Interviewer: What is the target?

Designer: A 3-hydroxylacyl-ACP dehydratase from an unclassified Nitrospira, possibly just one domain of it.

Interviewer: The target's sequence is MEPCCDAISELVPHHGSMCLLDAVEAWDDHHIVCRATSHLRRDNPLRDSSGLRALCAIEYGAQAIAAHATLLGNGHRQCVADGVLASLRDVTTTRSHLDGLKGALTILATLQLSHQQGRIYDVTVTGDGQTLLTGRLSVMLQPDNLGEASSLSREGAA

The starting minibinder, 92 residues long, is MPELFKLIVAALLKAALSAADDLPEGKEPEVEVDGDDRIRFVRATPDGATVIIRFENDDGDEFIFRADFRKNPDTGRYTVVSLTLEEARIRR

Modelled complex:
Amino acid sequence: MEPCCDAISELVPHHGSMCLLDAVEAWDDHHIVCRATSHLRRDNPLRDSSGLRALCAIEYGAQAIAAHATLLGNGHRQCVADGVLASLRDVTTTRSHLDGLKGALTILATLQLSHQQGRIYDVTVTGDGQTLLTGRLSVMLQPDNLGEASSLSREGAA
Amino acid sequence: MPELFKLIVAALLKAALSAADDLPEGKEPEVEVDGDDRIRFVRATPDGATVIIRFENDDGDEFIFRADFRKNPDTGRYTVVSLTLEEARIRR
Repeated sequence: MEPCCDAISELVPHHGSMCLLDAVEAWDDHHIVCRATSHLRRDNPLRDSSGLRALCAIEYGAQAIAAHATLLGNGHRQCVADGVLASLRDVTTTRSHLDGLKGALTILATLQLSHQQGRIYDVTVTGDGQTLLTGRLSVMLQPDNLGEASSLSREGAA
Repeated sequence: MPELFKLIVAALLKAALSAADDLPEGKEPEVEVDGDDRIRFVRATPDGATVIIRFENDDGDEFIFRADFRKNPDTGRYTVVSLTLEEARIRR
């Protein structure tokens, strides 16, 4: 894997407090490793009255995938900005909340399958030397180019 | 702009889990949850829950997700089996 000097704000569409990642530390054609400290901030938009649930770490995975898609793209087309989550499977966590962690999170997203506009990633989030969450995310890039599902219809055809 | 890469994944899961956790045990299947217009259907069983979620982004695109959860019998907490986009209606 190689290092990345691009600012995270250039790689994901998220901004302000919703940009959860600090940086891409390394990436290649199948992997991206990101670092985050936003779980330590009180203004994290994913907090609720119970704190920051560990399941919210999946959003860090989704942002890592968005950054990876930008890095893999040929640049100026809209491929990364048009991505949508298609499914999420097999999510497990090792704790209920991210509160109490002291160090940065590491987010590893591994591209397992790429077919047409679909991508499947396995995500692992670690912090303080332990695995916090794993899951499998499927995304569709450029959803306007999807084959029609039975429930999709042409919008604005009127 | 991919609205689903923003707050949505975690927010959808939090809303679905909150709805599933708040249902009394032994509740009838197919309980419609009033008062949250993003949650259209919650079905709880002794071993899990299904939640149907409608989300509309700023562009007027509508998305319907299905979240399936399994209940851990030892802790009573839900884990995510799947969250799947079932319908999308793209404007523009």

Where is the site?

Designer: It spans the target's strand residues V84 to T93, helical residues between L55 and A62, and nearby loops. Every structure and outcome we discuss comes from a computer model, and none is measured.

Interviewer: Take F to D at binder position 5 with I to A at 90. Would you keep that candidate or drop it?

Designer: Drop it; predicted binding suffers. Position 5 is in the first helix and 90 in a loop. Neither the start nor this candidate docks convincingly, so the comparison is uncertain and contacts can't explain it.

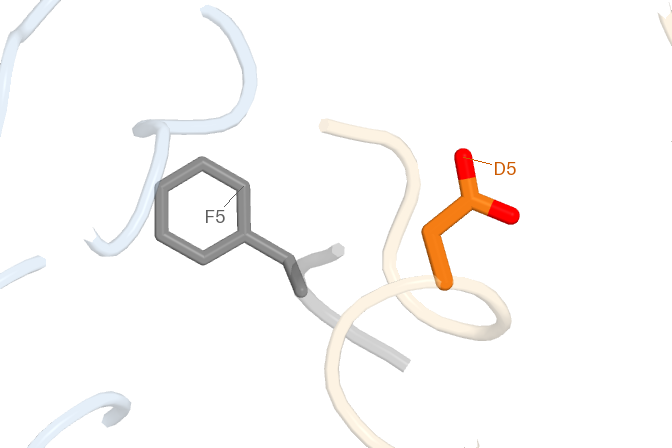
F to D at 5, with no target residue close enough to draw; close-ups show old side chains gray, new ones orange and target residues blue. Here and below, any dashes link polar atoms that lie close in one sampled model; the text goes by what most predictions agree on, which may be fewer bonds.

Interviewer: Would L to I at 85 with R to N at 89, in the binder's fourth strand, help or hurt?

Designer: Hurt, the model says, with the same doubt: there is still no reliable placement to interpret.

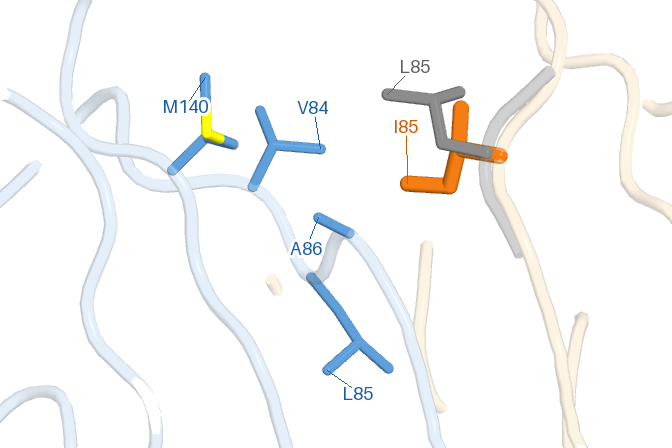
L to I at binder position 85, with target V84, L85, A86 and M140.

Interviewer: Does F to Y at 65, in the third strand, do anything to binding?

Designer: Yes, it greatly strengthens predicted binding, and this becomes the incumbent. With phenylalanine there was no credible pose. Tyrosine rests against target L85 and hydrogen-bonds to its backbone. The added hydroxyl probably fixes the binder's position by satisfying a polar group on that strand.

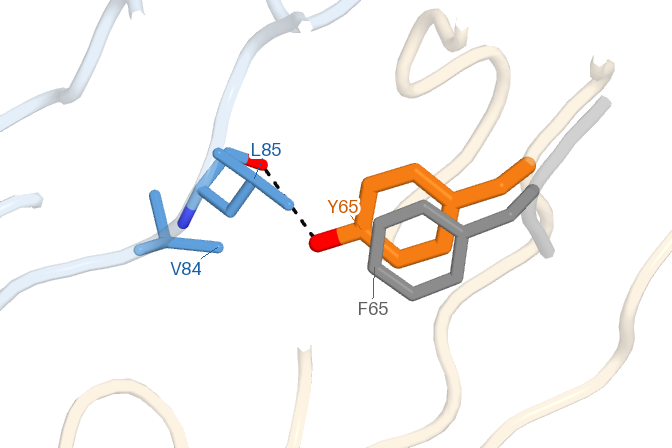
F to Y at 65, with target V84 and L85.

Interviewer: Keep or drop E to D at 87, in the fourth strand?

Designer: Drop it; modelled binding falls sharply. Neither acid touches the target consistently, so the cause is unclear. Further along the strand, though, binder R77 loses target T94 and R95, and binder T79 loses target T92.

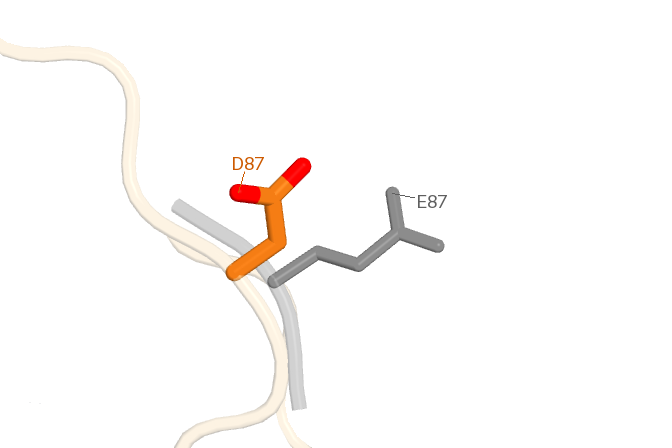
E to D at 87, with no target residue close enough to draw.

Interviewer: Would A to V at 10, in the first helix, help or hurt?

Designer: Hurt, and badly, in the prediction. Alanine only grazes target L46 and E59. Valine presses on E59, and binder K14 reaches target C56, but those same R77 and T79 contacts go. Extra bulk under the helix may disturb how the strand sits.

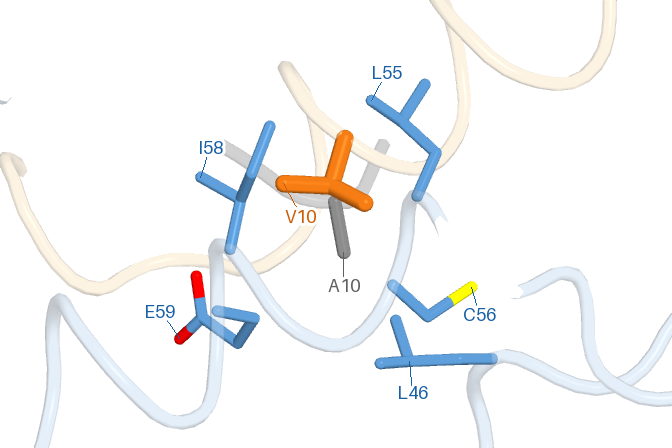
A to V at 10, with target L46, L55, C56, I58 and E59.

Interviewer: Do L to I at 7 and L to K at 13, in that helix, do anything?

Designer: Yes, they weaken computed binding. Position 7 has no lasting contact either way. L13 lay against the target's hydrophobic L55 and I58, whereas lysine sits by target R53, positive beside positive. The binder shifts, gaining contacts near its N-terminus but losing the backbone hydrogen bond from its V80 to target D90. Repulsion is plausible, though the changes aren't separated.

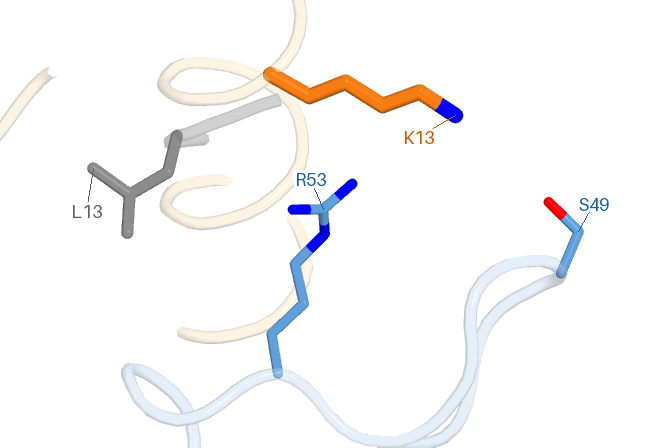
L to K at 13, overlaid on the new pose, with target S49 and R53.

Interviewer: Would you keep I to V at 90?

Designer: Drop it; predicted binding suffers greatly. Both side chains touch target L146, so the local contact explains little. Elsewhere, binder Y65 stops packing against target L85, and binder R77 leaves target T94 and R95.

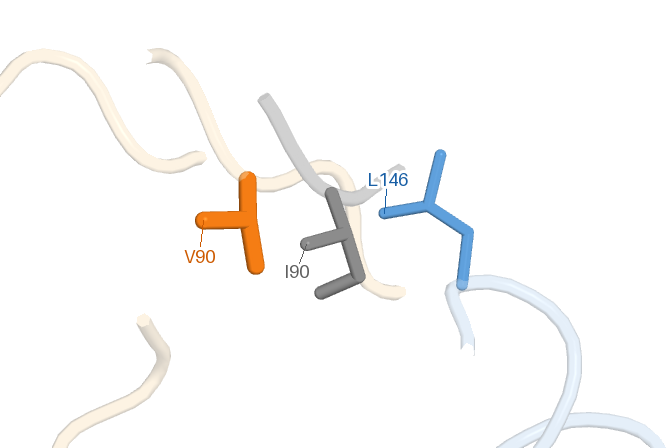
I to V at 90, with target L146.

Interviewer: Would L to N at 7 with Y to W at 65 help or hurt?

Designer: Hurt, by the model's estimate. Asparagine finds target M18, where leucine had no regular partner. Tryptophan retains the hydrogen bond to target L85's backbone but leans on V84 instead. The binder moves toward target L146, its E87 nears the like-charged target E148, and its V80 loses the bond to target D90. The larger ring may displace it, but either change could be responsible.

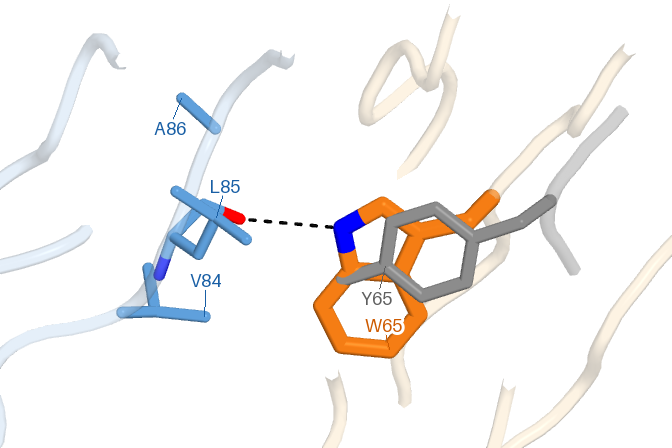
Y to W at 65, with target V84, L85 and A86.

Interviewer: Does Y to M at 65 do anything?

Designer: Yes, it weakens predicted binding severely, and the model can no longer place the binder with confidence. Like phenylalanine, methionine can't donate a hydrogen bond to target L85. Tyrosine and tryptophan can, which suggests that hydrophobicity alone is insufficient here.

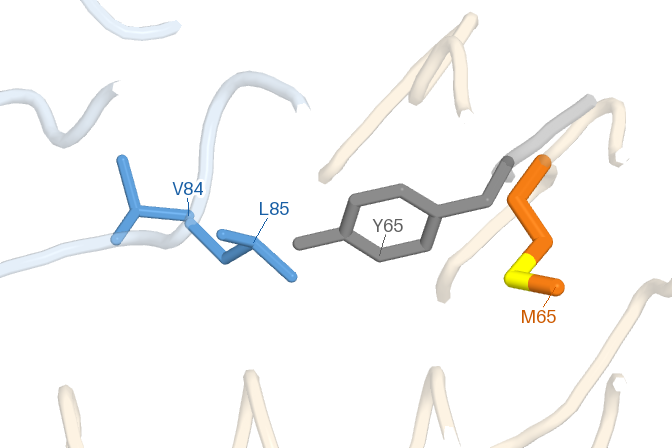
Y to M at 65, laid onto the earlier pose, with target V84 and L85.

Interviewer: Keep or drop L to F at 4, early in the first helix?

Designer: Drop it; expected binding is far poorer. Leucine nestles against target L85, while phenylalanine goes to target P13 and H14. Binder R77 and T79 again lose contacts. The ring may be too large for leucine's spot.

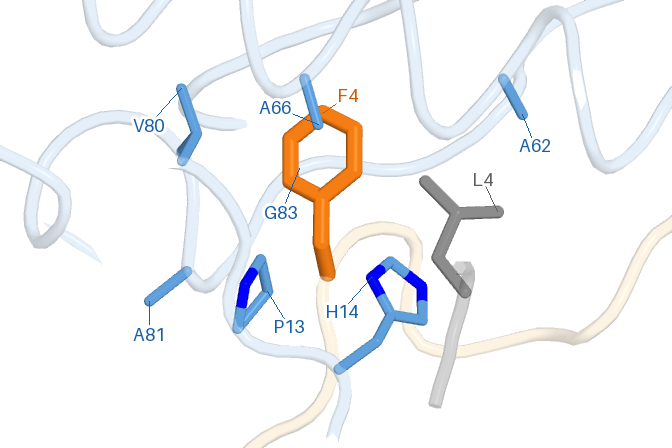
L to F at 4, overlaid on the new pose, with target residues including P13, H14, A62 and G83.

Interviewer: Would L to I at 4 help or hurt?

Designer: Hurt, in the model, though less than phenylalanine. Isoleucine gives up target L85 and merely brushes G83, and the bond from binder V80 to target D90 goes. Since isoleucine is leucine's size but branches nearer the backbone, shape seems to matter too.

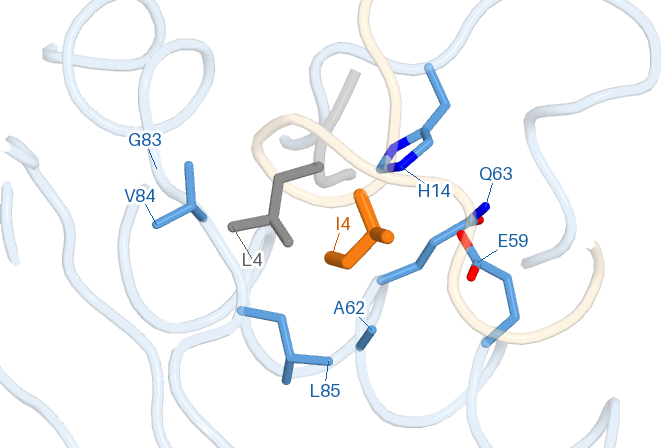
L to I at 4, with target residues including G83, V84 and L85.

Interviewer: Do K to P at 6 and S to G at 18 do anything?

Designer: Yes, they weaken modelled binding. Lysine lay against target H14; proline just skims target E59. Position 18 has no stable contact before or after. The binder shifts, and its R77 and T79 lose contacts. Both substitutions tend to destabilize helices, and both are in the first helix, so either could contribute.

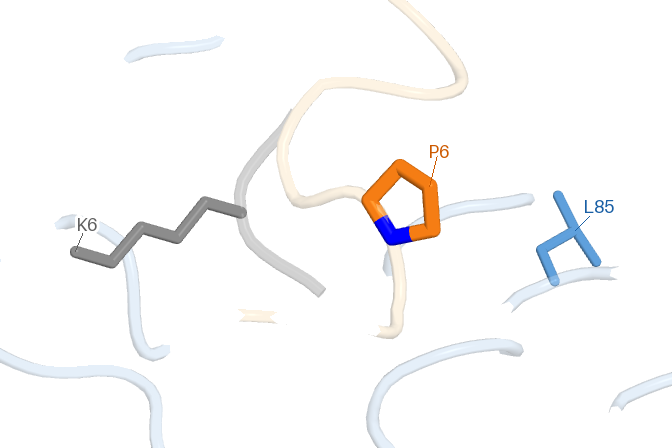
K to P at 6, overlaid on the new pose, with target L85.

Interviewer: Would you keep R to Q at 92, the binder's C-terminal residue?

Designer: Keep it; predicted binding improves, so it joins Y65 in the incumbent. Neither residue holds a contact with the target. The pose adjusts, bringing binder P2 against target M18 and E59, and binder F5 against target I58. The contacts don't reveal why removing that charge has this effect.

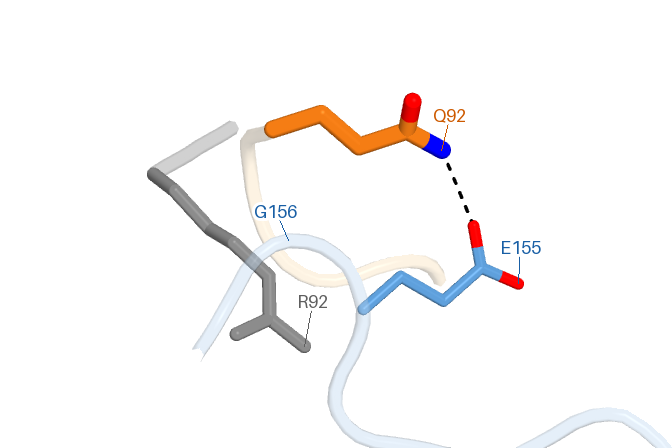
R to Q at 92, overlaid on the new pose, with target E155 and G156.

Interviewer: Would P to W at 2 help or hurt?

Designer: Hurt considerably, the model predicts. Proline sits against target M18 and E59; tryptophan goes to D82 and G83. As the binder moves, its L13 gains target L55, but its L4 loses target L85 and its R77 loses a hydrogen bond to target T93's backbone. The helix tip probably needs something compact.

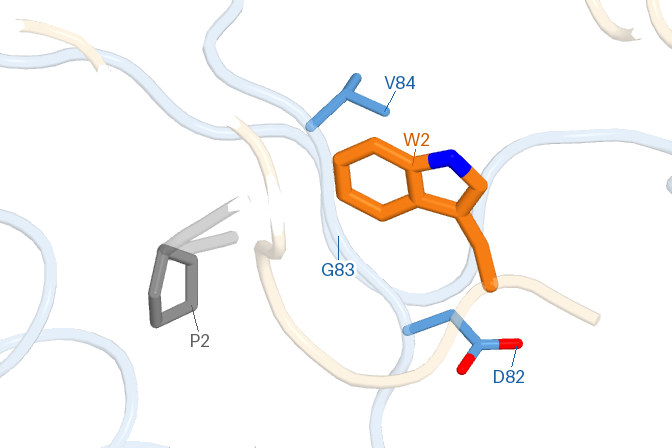
P to W at 2, overlaid on the new pose, with target D82, G83 and V84.

Interviewer: Does I to F at 90 with Q back to R at 92 do anything?

Designer: Yes, it sharply weakens computed binding. Phenylalanine reaches target P143 and D144, where the incumbent's isoleucine has no persistent contact, and 92 stays unengaged. The pose shifts, taking binder P2 off target M18 and E59, and binder L4 off target L85. Undoing the glutamine may contribute, so I can't blame the ring alone.

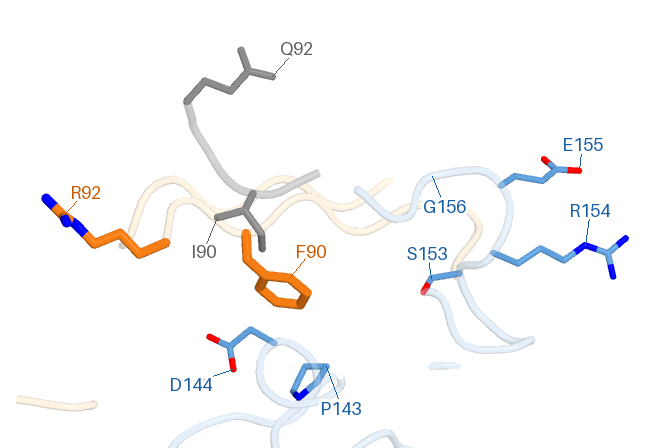
I to F at 90 and Q to R at 92, with target residues including P143, D144 and E155.

Interviewer: Keep or drop F to L at 5 with I to Y at 90?

Designer: Keep it; predicted binding improves, and both changes enter the incumbent. F5 touched target I58, E59, A62, L85 and L88. Leucine retains I58 and takes up L46, L55 and C56, a hydrophobic cluster suited to an aliphatic side chain. Y90 only grazes target V84, while binder K6 loses target L46 and binder V80 loses target L55. Leucine's fit is a tempting explanation, but neither change is tested alone.

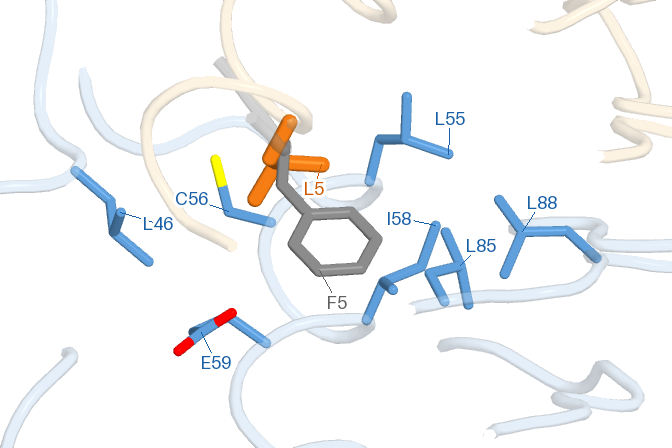
F to L at 5, with target residues including L46, L55, C56 and I58.

Interviewer: Would P to W at 2 with L to Q at 4 help or hurt?

Designer: Hurt greatly, in the prediction. Tryptophan trades target M18 and E59 for P13, A66, D82, G83 and V139. Polar glutamine abandons target L85 and scarcely reaches V84. The binder shifts, and its L5 loses target L46, C56 and I58. Tryptophan's broad new contact apparently can't repay the disruption, although glutamine may share the blame.

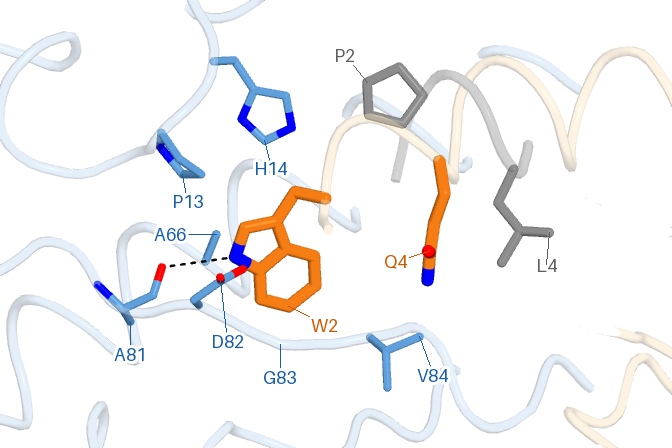
P to W at 2 and L to Q at 4, overlaid on the new pose, with target residues including P13, A66, D82 and V84.

Interviewer: Which design comes out best?

Designer: The one carrying L5, Y65, Y90 and Q92. It is predicted to bind far better than the start, with a confidently modelled interface. Its sequence is MPELLKLIVAALLKAALSAADDLPEGKEPEVEVDGDDRIRFVRATPDGATVIIRFENDDGDEFIYRADFRKNPDTGRYTVVSLTLEEARYRQ

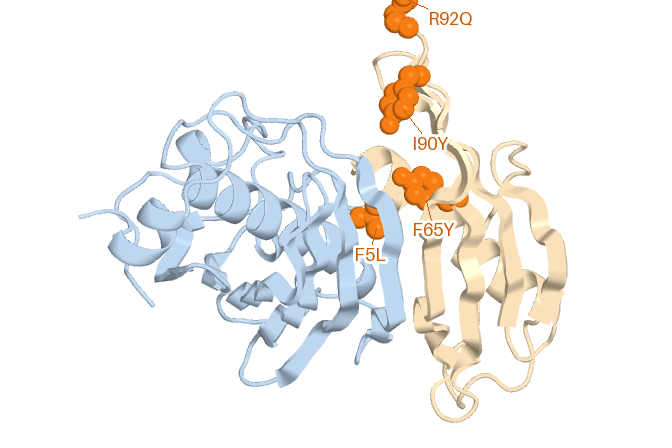
The final complex, with the target pale blue, the binder pale orange and side chains that differ from the start as orange spheres.

Interviewer: So what does this target want from a binder?

Designer: The predictions favor a strand that pairs with its own. Binder V80, V81, L83 and L85 make backbone hydrogen bonds along target A86 to V91, while binder R77 bonds to the backbone of target T93 and T94. Beside that, they favor tyrosine at binder position 65, offering target L85 both a ring and a hydrogen bond.

On the binder's helix, they favor compact proline at 2, leucine at 4 against target L85, and small alanine at 10. The best design also sets leucine 5 into the target's hydrophobic cluster and has uncharged glutamine at 92.

They disfavor large aromatics at 2 or 4, a side chain at 65 that can't donate a hydrogen bond and, less certainly, positive charge near target R53. Above all, they argue against new contacts that come at the expense of the strand's grip or the helix's seat.